A tryptophan, set in a helix with a phenylalanine a few residues along, is the landmark of this site on an SMI1/KNR4 family protein from Kineosporia. Around it run loops rich in glycine and aspartate.

The target sequence: MDTMSPSSTTAWREHLGHLRVSPPATEPELREAEDRLGTKLPEELRGLLAFSNGLKGEGLCSTTELRWTRDPAHDLFDAWSSFEEVIELIGKCLVVLDDGDGLFCLIDSTRTAENGEWLAYAWAAGDGEDPRPFPGLSALMKELTAPHHPAGSGRPSS

The starting minibinder, 81 residues long: STRLEELLEELRSLNERLLIMKESGASEEEIDAIREEINEQVQKINIYKRKSRGGRGRSGGSRERRRERRERRRRRRRERQ

Modelled complex:
């Protein structure tokens, strides 16, 4: 069960079905986003949005919220302007998640894998961390949304 | 300037301090201390932005998941050291 095609809706439901999902993006909504952004979206992102058009509790962007990192709407990114290597690295990325706590998920339109998927980054800028690469959005989202089990949780015993 | 602009300026200052500490070879303990200050400042900014939007409640589950992810990232960073 490794594909992100229509059977991938089942895969995304398995990973994300415990979350508060939104109505699926329609094909016109996906195409409108592609027209606005000037790029065809990678298949994994299209499939994710077709499963749930954003995840508000998690900060996954809907089709109307997707923006390039250089879009002026990203006022928080200006606070990292001193990190020239980071800004240059992420400068052509699409922001696909902003969790409201300093975590961003980015996909890089200029660095694609053989399967056509864009390189992804988890960027915990709010922890002062550098972007961490993942082979694609699926791998990144699986790590971010994996169910947390009590072993090793941050809460100490009494 | 606005309250948000003031909060962002403080964050910029913290990031500049982090960069200087890395360039001067500060210890991992010193760097982690400034990371905690950065985290606190980002949380202030996000809380302010939520209050400015009229204070609509968010699911408590999403806040808990964010905290858990943040704690996991910190733990993994320490393990890499």
């Amino acid at each position: 069960m490794d594909t992100m095609s229509p059977s991938s809706t089942t895969a995304w439901r398995e990973h994300l079905g415990h979350l508060r999902v939104s109505p699926p993006a329609t094909e016109p909504e996906l195409r409108e986003a592609e027209d606005r952004l000037g790029t065809k979206l990678p298949e994994e992102l299209r499939g994710l949005l077709a499963f749930s058009n954003g995840l508000k509790g998690e900060g996954l962007c809907s089709t109307t919220e997707l923006r390039w990192t250089r879009d002026p709407a990203h006022d928080l990114f200006d606070a990292w302007s001193s990190f020239e290597e980071v800004i240059e690295l992420i400068g052509k990325c699409l922001v696909v998640l902003d969790d409201g706590d300093g975590l961003f998920c980015l996909i890089d339109s200029t660095r694609t894998a053989e399967n056509g998927e864009w390189l992804a980054y988890a960027w915990a800028a709010g922890d002062g961390e550098d972007p961490r690469p993942f082979p694609g959005l699926s791998a990144l989202m699986k790590e971010l949304t994996a169910p947390h089990h009590p072993a090793g949780s941050g809460r100490p015993s009494s | 300037s606005t309250r948000l602009e003031e909060l962002l300026e403080e964050l910029r200052s913290l990031n500049e301090r982090l960069l200087i500490m890395k360039e001067s070879g500060a210890s991992e303990e010193e760097i982690d201390a400034i990371r905690e200050e950065i985290n606190e400042q980002v949380q202030k900014i996000n809380i302010y932005k939520r209050k400015s939007r009229g204070g609509r409640g968010r699911s408590g589950g999403s806040r808990e998941r964010r905290r858990e992810r943040r704690e996991r990232r910190r733990r993994r960073r320490r393990e890499r050291q």

Every structure and outcome here is computed, with effects on binding inferred from models of the complex and never measured.

The binder's first helix lies over the target's Trp80 and Phe83, its second crosses the loops around Gly100 and Gly126, and its arginine-rich third faces a spread of acidic side chains. Each variant changes the binder and is compared with the baseline, the best design up to that point.

Consider R69K. In the binder's third helix, Arg69 forms salt bridges with the target's Glu58 and Asp99. Is the variant expected to bind better or worse than the baseline?

Prediction: Worse, so the baseline stays. Lys69 keeps Glu58 and hydrogen-bonds to the backbone of the target's Gly57, but loses Asp99. The charge is unchanged, so arginine's broad, forked tip probably spans the acids better.

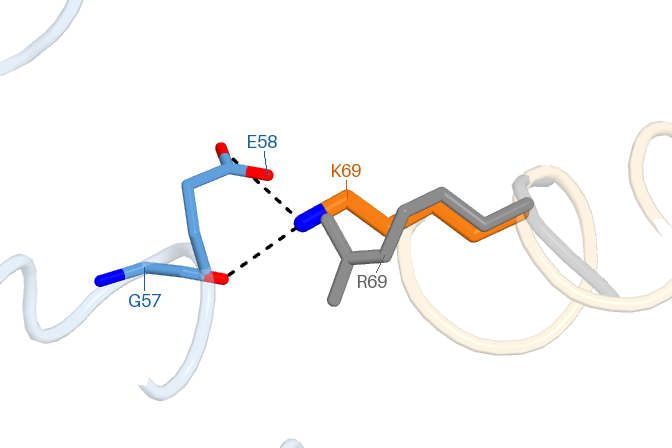
R69K beside the target's Gly57 and Glu58, with the old side chain gray, the new one orange and target residues blue. Each close-up shows one of several predicted models, with close polar atoms joined by dashes; some don't hold up in repeat predictions, and the text doesn't count them.

Now combine N15Q, E16D, R58K and R65K. In the first helix, Asn15 hydrogen-bonds to the backbone of the target's Ala79 and rests against Trp80 and Phe83, while Glu16 grazes Ser82. The binder's Arg58, in a loop, has no lasting partner, and Arg65 pairs with the target's Glu58. Does predicted binding go up, go down or stay flat?

Prediction: Down, and the changes are dropped. Gln15 keeps the aromatic contacts without the hydrogen bond. Lys58 finds the target's Glu65, but Lys65 gives up Glu58. These losses may outweigh the gain, though no single change can be blamed.

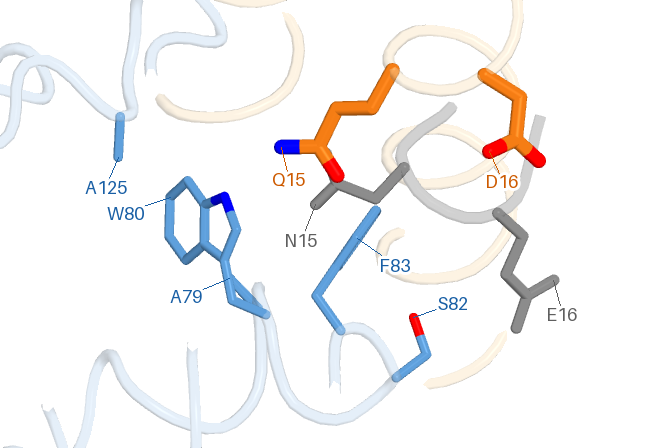
N15Q and E16D near the target's Ala79, Trp80, Ser82 and Phe83.

Take L8D, N39R, E68R and R75Y. The binder's Leu8 leans on the target's Leu76, and Asn39, in the second helix, hydrogen-bonds to Gly126 and Asp127. The binder's Glu68 and Arg75 hold nothing. Is modelled binding enhanced?

Prediction: No, greatly diminished, and the variant is discarded. The binder docks differently, with Asp8 out of contact and Arg39 paired with the target's Asp130. Putting a charge in place of a hydrophobic contact is a plausible cause, but it is not tested alone.

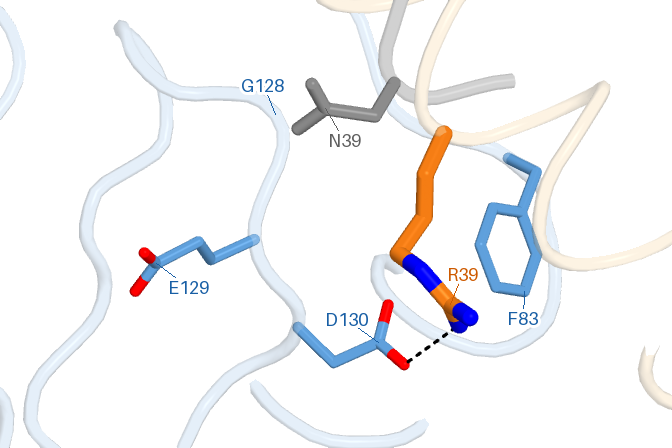
N39R with the target's Phe83, Gly128, Glu129 and Asp130.

S24A alters a first-helix serine that sits clear of the target. Does it make the modelled association less stable?

Prediction: No, stability is about the same, and the serine stays. Ala24 is also out of reach, which presumably explains the indifference.

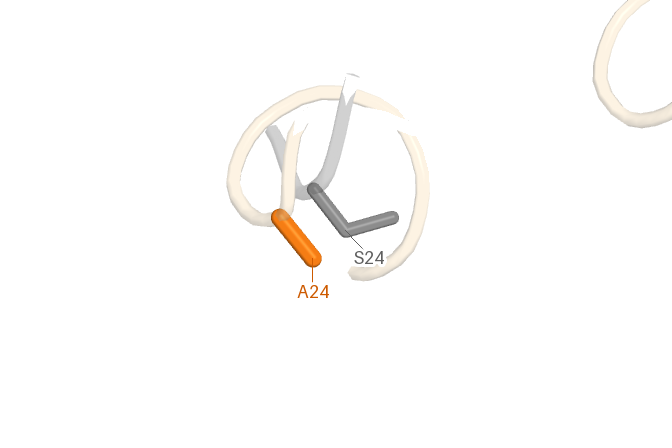
S24A, with no target residue close enough to draw.

S62L replaces a third-helix serine that just brushes the target's Gly57. Should it weaken or strengthen the predicted association?

Prediction: It weakens it sharply and is left behind. Leu62 reaches the target's Leu144 and makes a backbone hydrogen bond to Glu58, but the binder moves, and its Arg65 and Arg69 both lose their salt bridges to Glu58. The added bulk seems to cost more than the new contact repays.

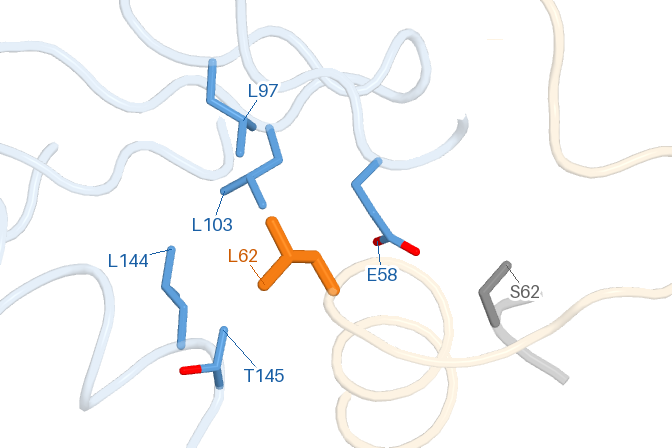
S62L among the target's Glu58, Leu97, Leu103 and Leu144.

Next come L4Y, L11I, V42A and R65V. The binder's Leu4 skims the target's Asp75, Leu11 covers Ala79 and Trp80, Val42 sits against Gly126, and Arg65 pairs with Glu58. Would the model have this variant bind better or worse?

Prediction: Far worse, so none is kept. Ile11 retains only Ala79, Ala42 meets Trp80 as the binder slides, Tyr4 is unengaged, and Val65 cannot form a salt bridge. Looser hydrophobic packing probably contributes, alongside the lost charge.

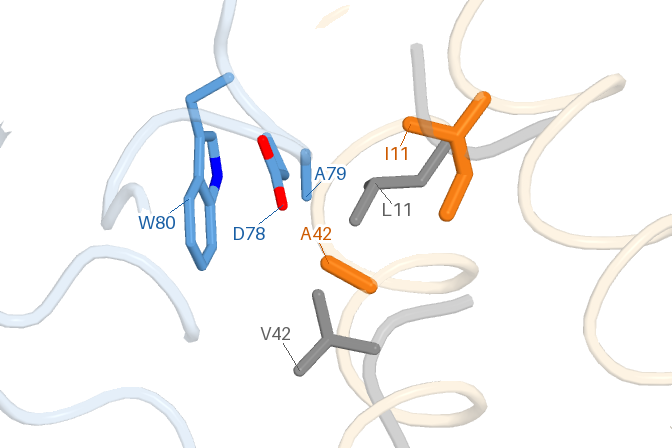
L11I and V42A by the target's Asp78, Ala79 and Trp80.

In the second helix, N46Y replaces an asparagine that hydrogen-bonds to the backbone of the target's Gly100. Is predicted binding up, down or flat?

Prediction: Up, and this becomes the baseline. Tyr46 lies against the target's Leu76, Asp98, Gly100 and Asp101, and hydrogen-bonds to Asp98. The binder's Arg58 also settles onto the target's Gly59 and Glu65. Tyrosine likely suits this partly greasy, partly acidic spot because its ring supplies surface and its hydroxyl a polar partner.

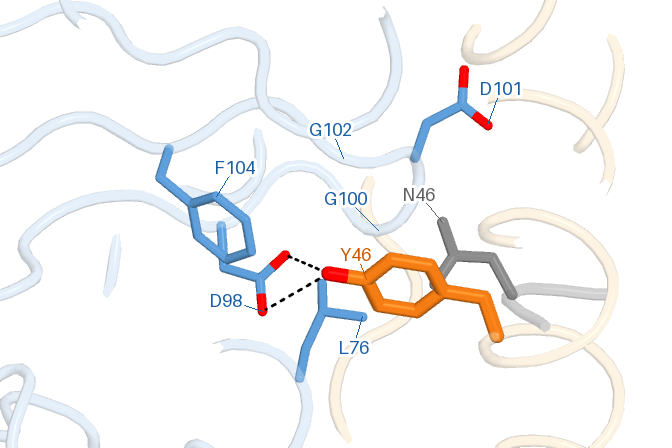
N46Y with the target's Leu76, Asp98, Gly100 and Asp101.

R58P alters that loop arginine, which now hydrogen-bonds to the backbones of the target's Gly59 and Asp98, touches Cys61 and pairs with Glu65. Does the model show enhanced binding?

Prediction: No, it is much diminished, and the baseline holds. Pro58 only skims the target's Asp99 and Gly100. The binder shifts, and its Arg65 and Arg70 lose their salt bridges to Glu58 and Asp101. Proline restricts the backbone, so it may reshape the loop leading into the third helix.

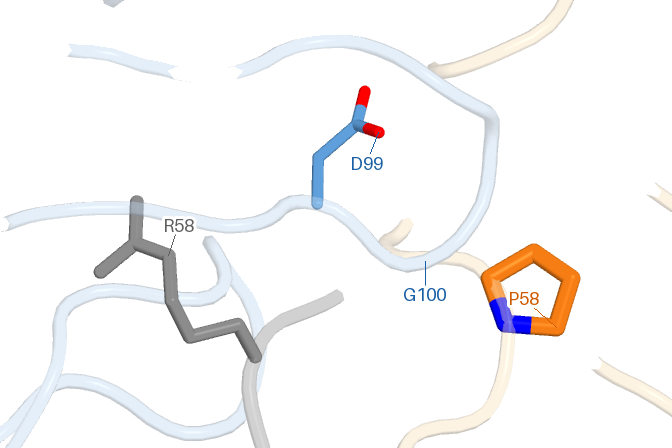
R58P near the target's Asp99 and Gly100.

R58M removes the same arginine, with its backbone partners and its bridge to the target's Glu65. Is the association expected to become less stable?

Prediction: No, it is about as stable, and arginine is retained. Met58 makes no lasting contact, so the arginine's interactions appear dispensable. That points to backbone restriction as the likelier trouble with proline.

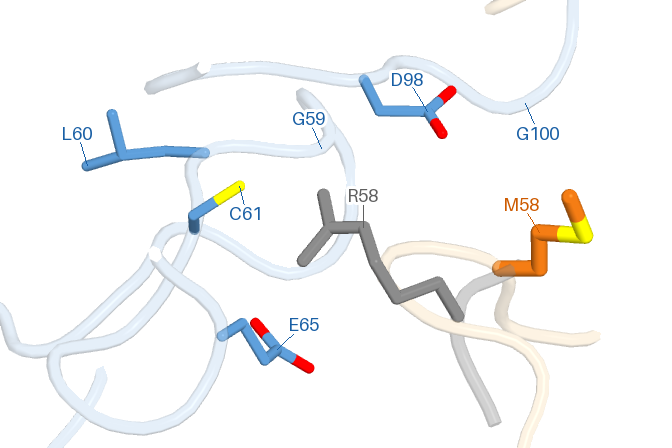
R58M near the target's Gly59, Cys61, Glu65 and Asp98.

Try S59E, R74N and R75H. The binder's loop residue Ser59 lightly touches the target's Asp99 and Gly100, Arg74 grazes Asp127, and Arg75 is free. Do the changes weaken or strengthen the computed association?

Prediction: They weaken it and are not adopted. Glu59 brushes the target's Arg20 and Lys56, while Asn74 and His75 engage nothing. The contacts explain little, although a less positive binder may be less attracted to this acidic surface.

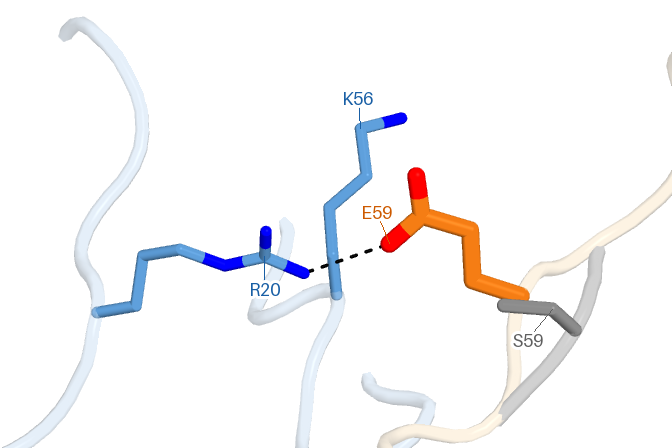
S59E with the target's Arg20 and Lys56.

G60H gives a side chain to a loop glycine that passes close to the target's Lys56, Gly57, Gly59, Asp99 and Gly100. Is predicted binding better or worse?

Prediction: Worse, so glycine remains. His60 rests on the target's Gly57, and their backbones hydrogen-bond, but the binder is displaced and its Arg58 and Arg65 lose their salt bridges. This close approach may need glycine's small size or flexibility.

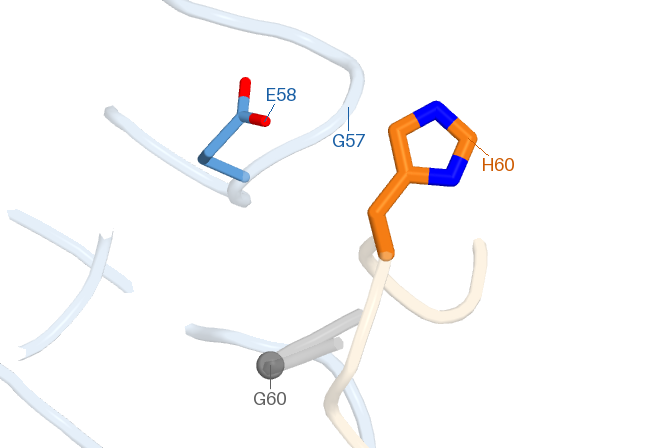
G60H beside the target's Gly57 and Glu58.

Consider L19D, Y46R and R58L together. The binder's Leu19 lies on the target's Phe83, Tyr46 spans Leu76 and the Asp98 region, and Arg58 reaches Gly59 and Glu65. Up, down or flat for modelled binding?

Prediction: Far down, and the set is rejected. The model cannot place the binder reliably, so new contacts cannot be read. Since methionine is tolerated at 58, suspicion falls on the charge introduced beside Phe83 and the loss of the tyrosine.

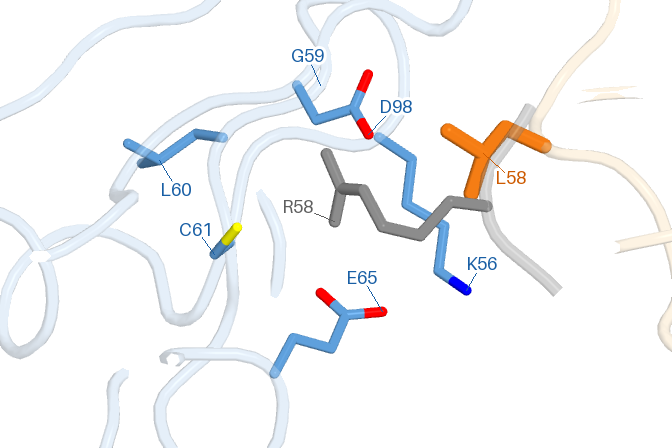
R58L, laid onto the baseline's pose, near the target's Gly59, Cys61, Glu65 and Asp98.

Now take N15L, G60P, S62M and R70H. The binder's Asn15 bonds to the backbone of the target's Ala79 beside Trp80 and Phe83, Gly60 skims the target's loops, Ser62 has no regular partner, and Arg70 pairs with Asp101. Is binding predicted to be enhanced?

Prediction: No, heavily diminished, and the baseline is unchanged. In a shifted complex, Leu15 contacts Ala79, Trp80 and Phe83, and Met62 meets the target's Glu58 and Asp99, while Pro60 and His70 touch nothing consistently. The earlier single changes at 60 and 62 make those positions suspects, without settling the matter.

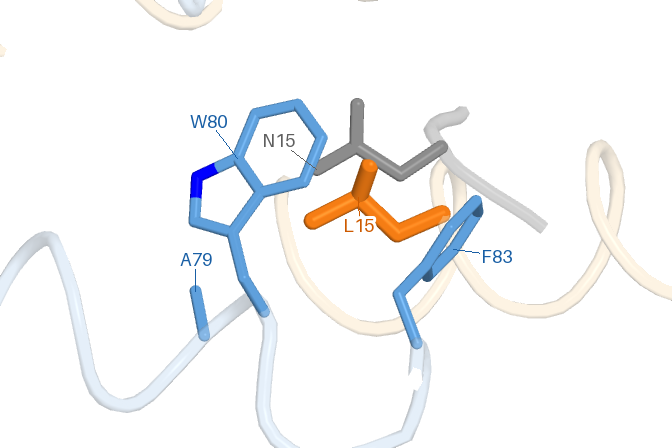
N15L against the target's Ala79, Trp80 and Phe83.

Another variant joins R12K, N15L and K49R. The binder's Arg12 hydrogen-bonds to the backbone of the target's Asp78 and touches Ala79, Asn15 sits at Ala79, Trp80 and Phe83, and Lys49 pairs with Asp75. Does the computed association become less stable?

Prediction: No, it becomes more stable, and all three changes enter the baseline. Lys12 keeps Ala79, Arg49 keeps Asp75, and Leu15 nestles against Ala79, Trp80 and Phe83. A nonpolar side chain plausibly suits that aromatic patch, which would put the preceding loss down to leucine's companions. Still, the credit here belongs to the group.

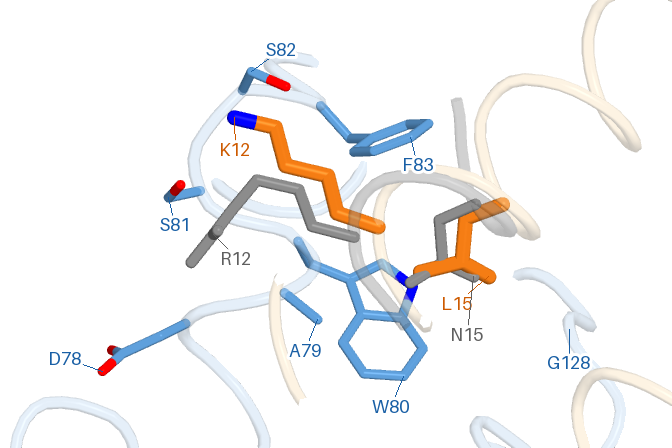
N15L and R12K around the target's Asp78, Ala79, Trp80 and Phe83.

Then come E16D, D32E, N39H and E68R. The binder's Glu16 touches the target's Phe83, and Asn39 shares a backbone hydrogen bond with Gly126. The binder's Asp32 and Glu68 have no partners. Is the association expected to weaken or strengthen?

Prediction: It strengthens, and this variant is the new baseline. The binder adjusts its position, with Asp16 hydrogen-bonding to the target's Ser82, and His39 keeping Gly126 while adding a hydrogen bond to Asp101. Arg68 pairs with Asp99 and touches Leu144, and Glu32 stays free. Better polar matching is a reasonable explanation, but E16D and E68R also appear in earlier losing combinations, so context matters.

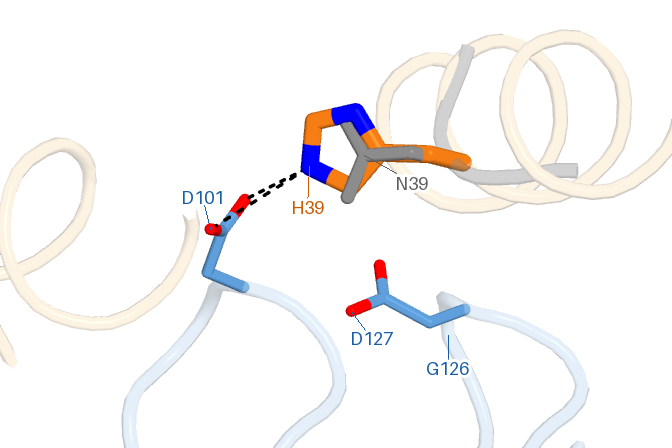
N39H with the target's Asp101, Gly126 and Asp127.

R72E reverses the charge of a third-helix arginine that rests on the target's Ala124 and pairs with Asp127. Would the modelled binding be better or worse?

Prediction: Neither; it is about the same, and arginine stays. Glu72 disengages and the binder resettles, its Arg68 losing the target's Asp99 while Arg65 gains Glu58. With so many arginines, this helix can apparently exchange one pairing for another.

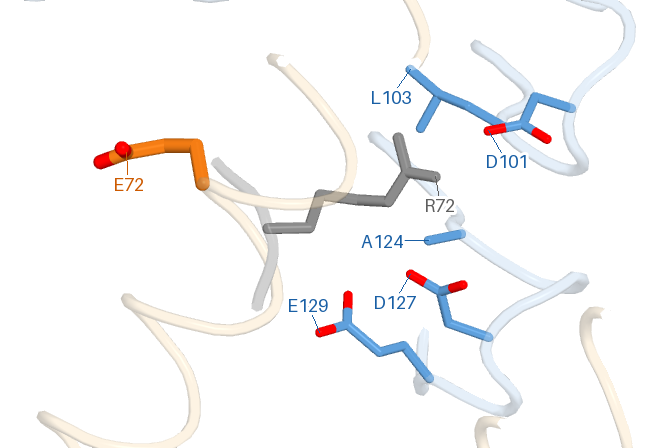
R72E near the target's Ala124, Asp127 and Glu129.

R66Y replaces a third-helix arginine that has no settled contact in this baseline. Does predicted binding move up, move down or stay flat?

Prediction: Down, so it is not kept. Tyr66 finds the target's Leu103 and Ala122, but the binder shifts, parting its Arg65 from Asp101, Arg67 from His148 and Arg68 from Asp99. Seating the ring seems to pull the helix away from other partners.

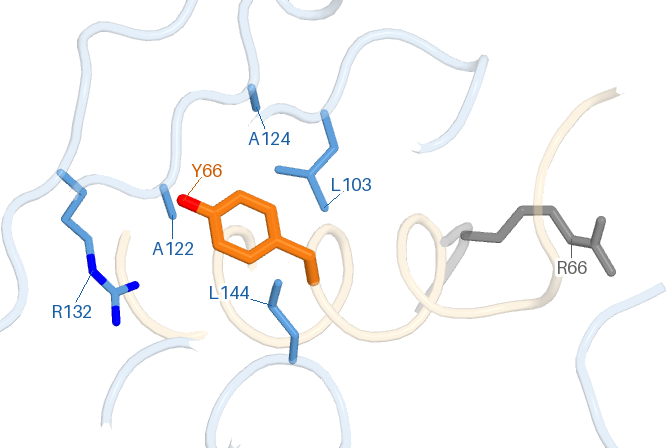
R66Y by the target's Leu103, Ala122 and Ala124.

Consider L15M, R35M and R65K. The binder's Leu15 covers the target's Ala79, Trp80 and Phe83, Arg35 hydrogen-bonds to the backbones of Asp127 and Gly128, and Arg65 lies against Asp99 and Asp101. Is computed binding enhanced?

Prediction: No, it falls steeply, and the variant is set aside. The binder lands elsewhere, with Met15 near the target's Leu89 and Tyr121, Met35 near Phe134, and Lys65 unengaged. Disturbing several anchors at once may undo the original docking, though their separate roles are unresolved.

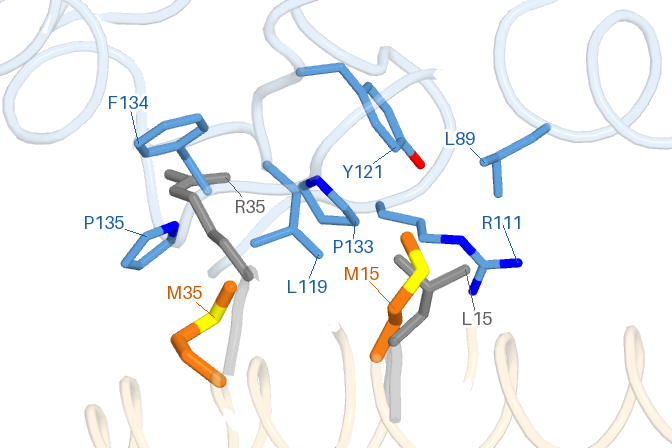
L15M and R35M with the target's Leu89, Tyr121, Pro133 and Phe134.

Take V42T, R56P and R66Y. The binder's Val42 touches the target's Leu76 and Gly126, while its Arg56, in the loop, and Arg66 lack regular partners. Does the predicted association become less stable?

Prediction: Yes, less stable, and the baseline stands. Thr42 hydrogen-bonds to the Gly126 backbone but leaves Leu76, and Pro56 is unengaged. Tyr66 fits against the target's Leu103 and Leu144 and bonds to Arg132, yet the binder moves and its His39 loses the hydrogen bond to Asp101. As with R66Y alone, the ring may gain its contacts at the expense of the overall fit.

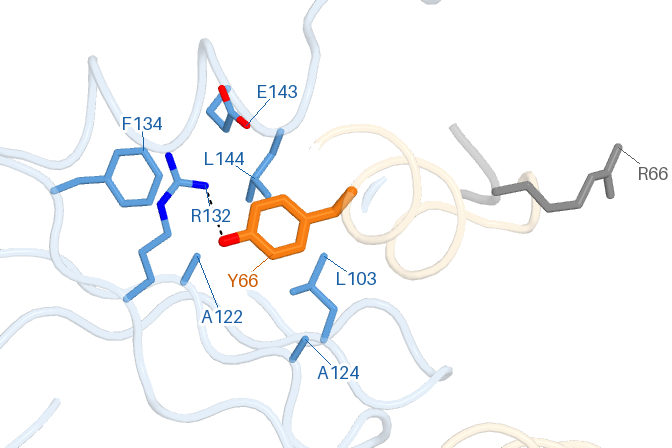
R66Y among the target's Leu103, Ala124, Arg132 and Leu144.

The best design overall carries R12K, N15L, E16D, D32E, N39H, N46Y, K49R and E68R. It is predicted to bind far better than the start, and its interface is modelled with confidence.

Its sequence: STRLEELLEELKSLLDRLLIMKESGASEEEIEAIREEIHEQVQKIYIYRRKSRGGRGRSGGSRERRRRRRERRRRRRRERQ

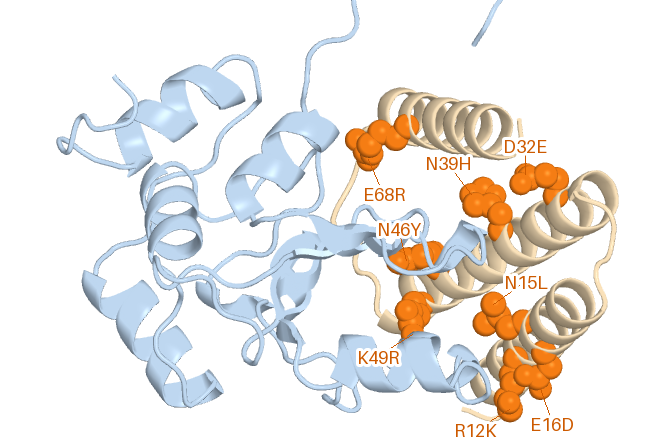
The final complex, with the target pale blue, the binder pale orange and side chains that differ from the start as orange spheres.

What, then, does this target want? The predictions favor a hydrophobic first-helix face, with leucines at binder positions 11, 15, 18 and 19 covering the target's Leu76, Ala79, Trp80 and Phe83. At its rim, the binder's Lys12 and Asp16 hydrogen-bond to the target's Ser82. In the second helix, the best-supported choice is tyrosine at 46, the only improvement isolated as a single change. Around it, the favored design has Arg35 and His39 bonding to the target's acidic loops, a nonpolar Val42, and Arg49 facing the target's Asp75.

In the third helix, the models favor arginines facing the target's Asp99, Asp127 and Glu129, although an individual one such as the binder's Arg72 can be spared. They disfavor proline at binder position 58, replacing Gly60, leucine at 62, tyrosine at 66 and combinations that put acids on the hydrophobic face. A new contact tends to help in these predictions only when the rest of the interface can stay well seated.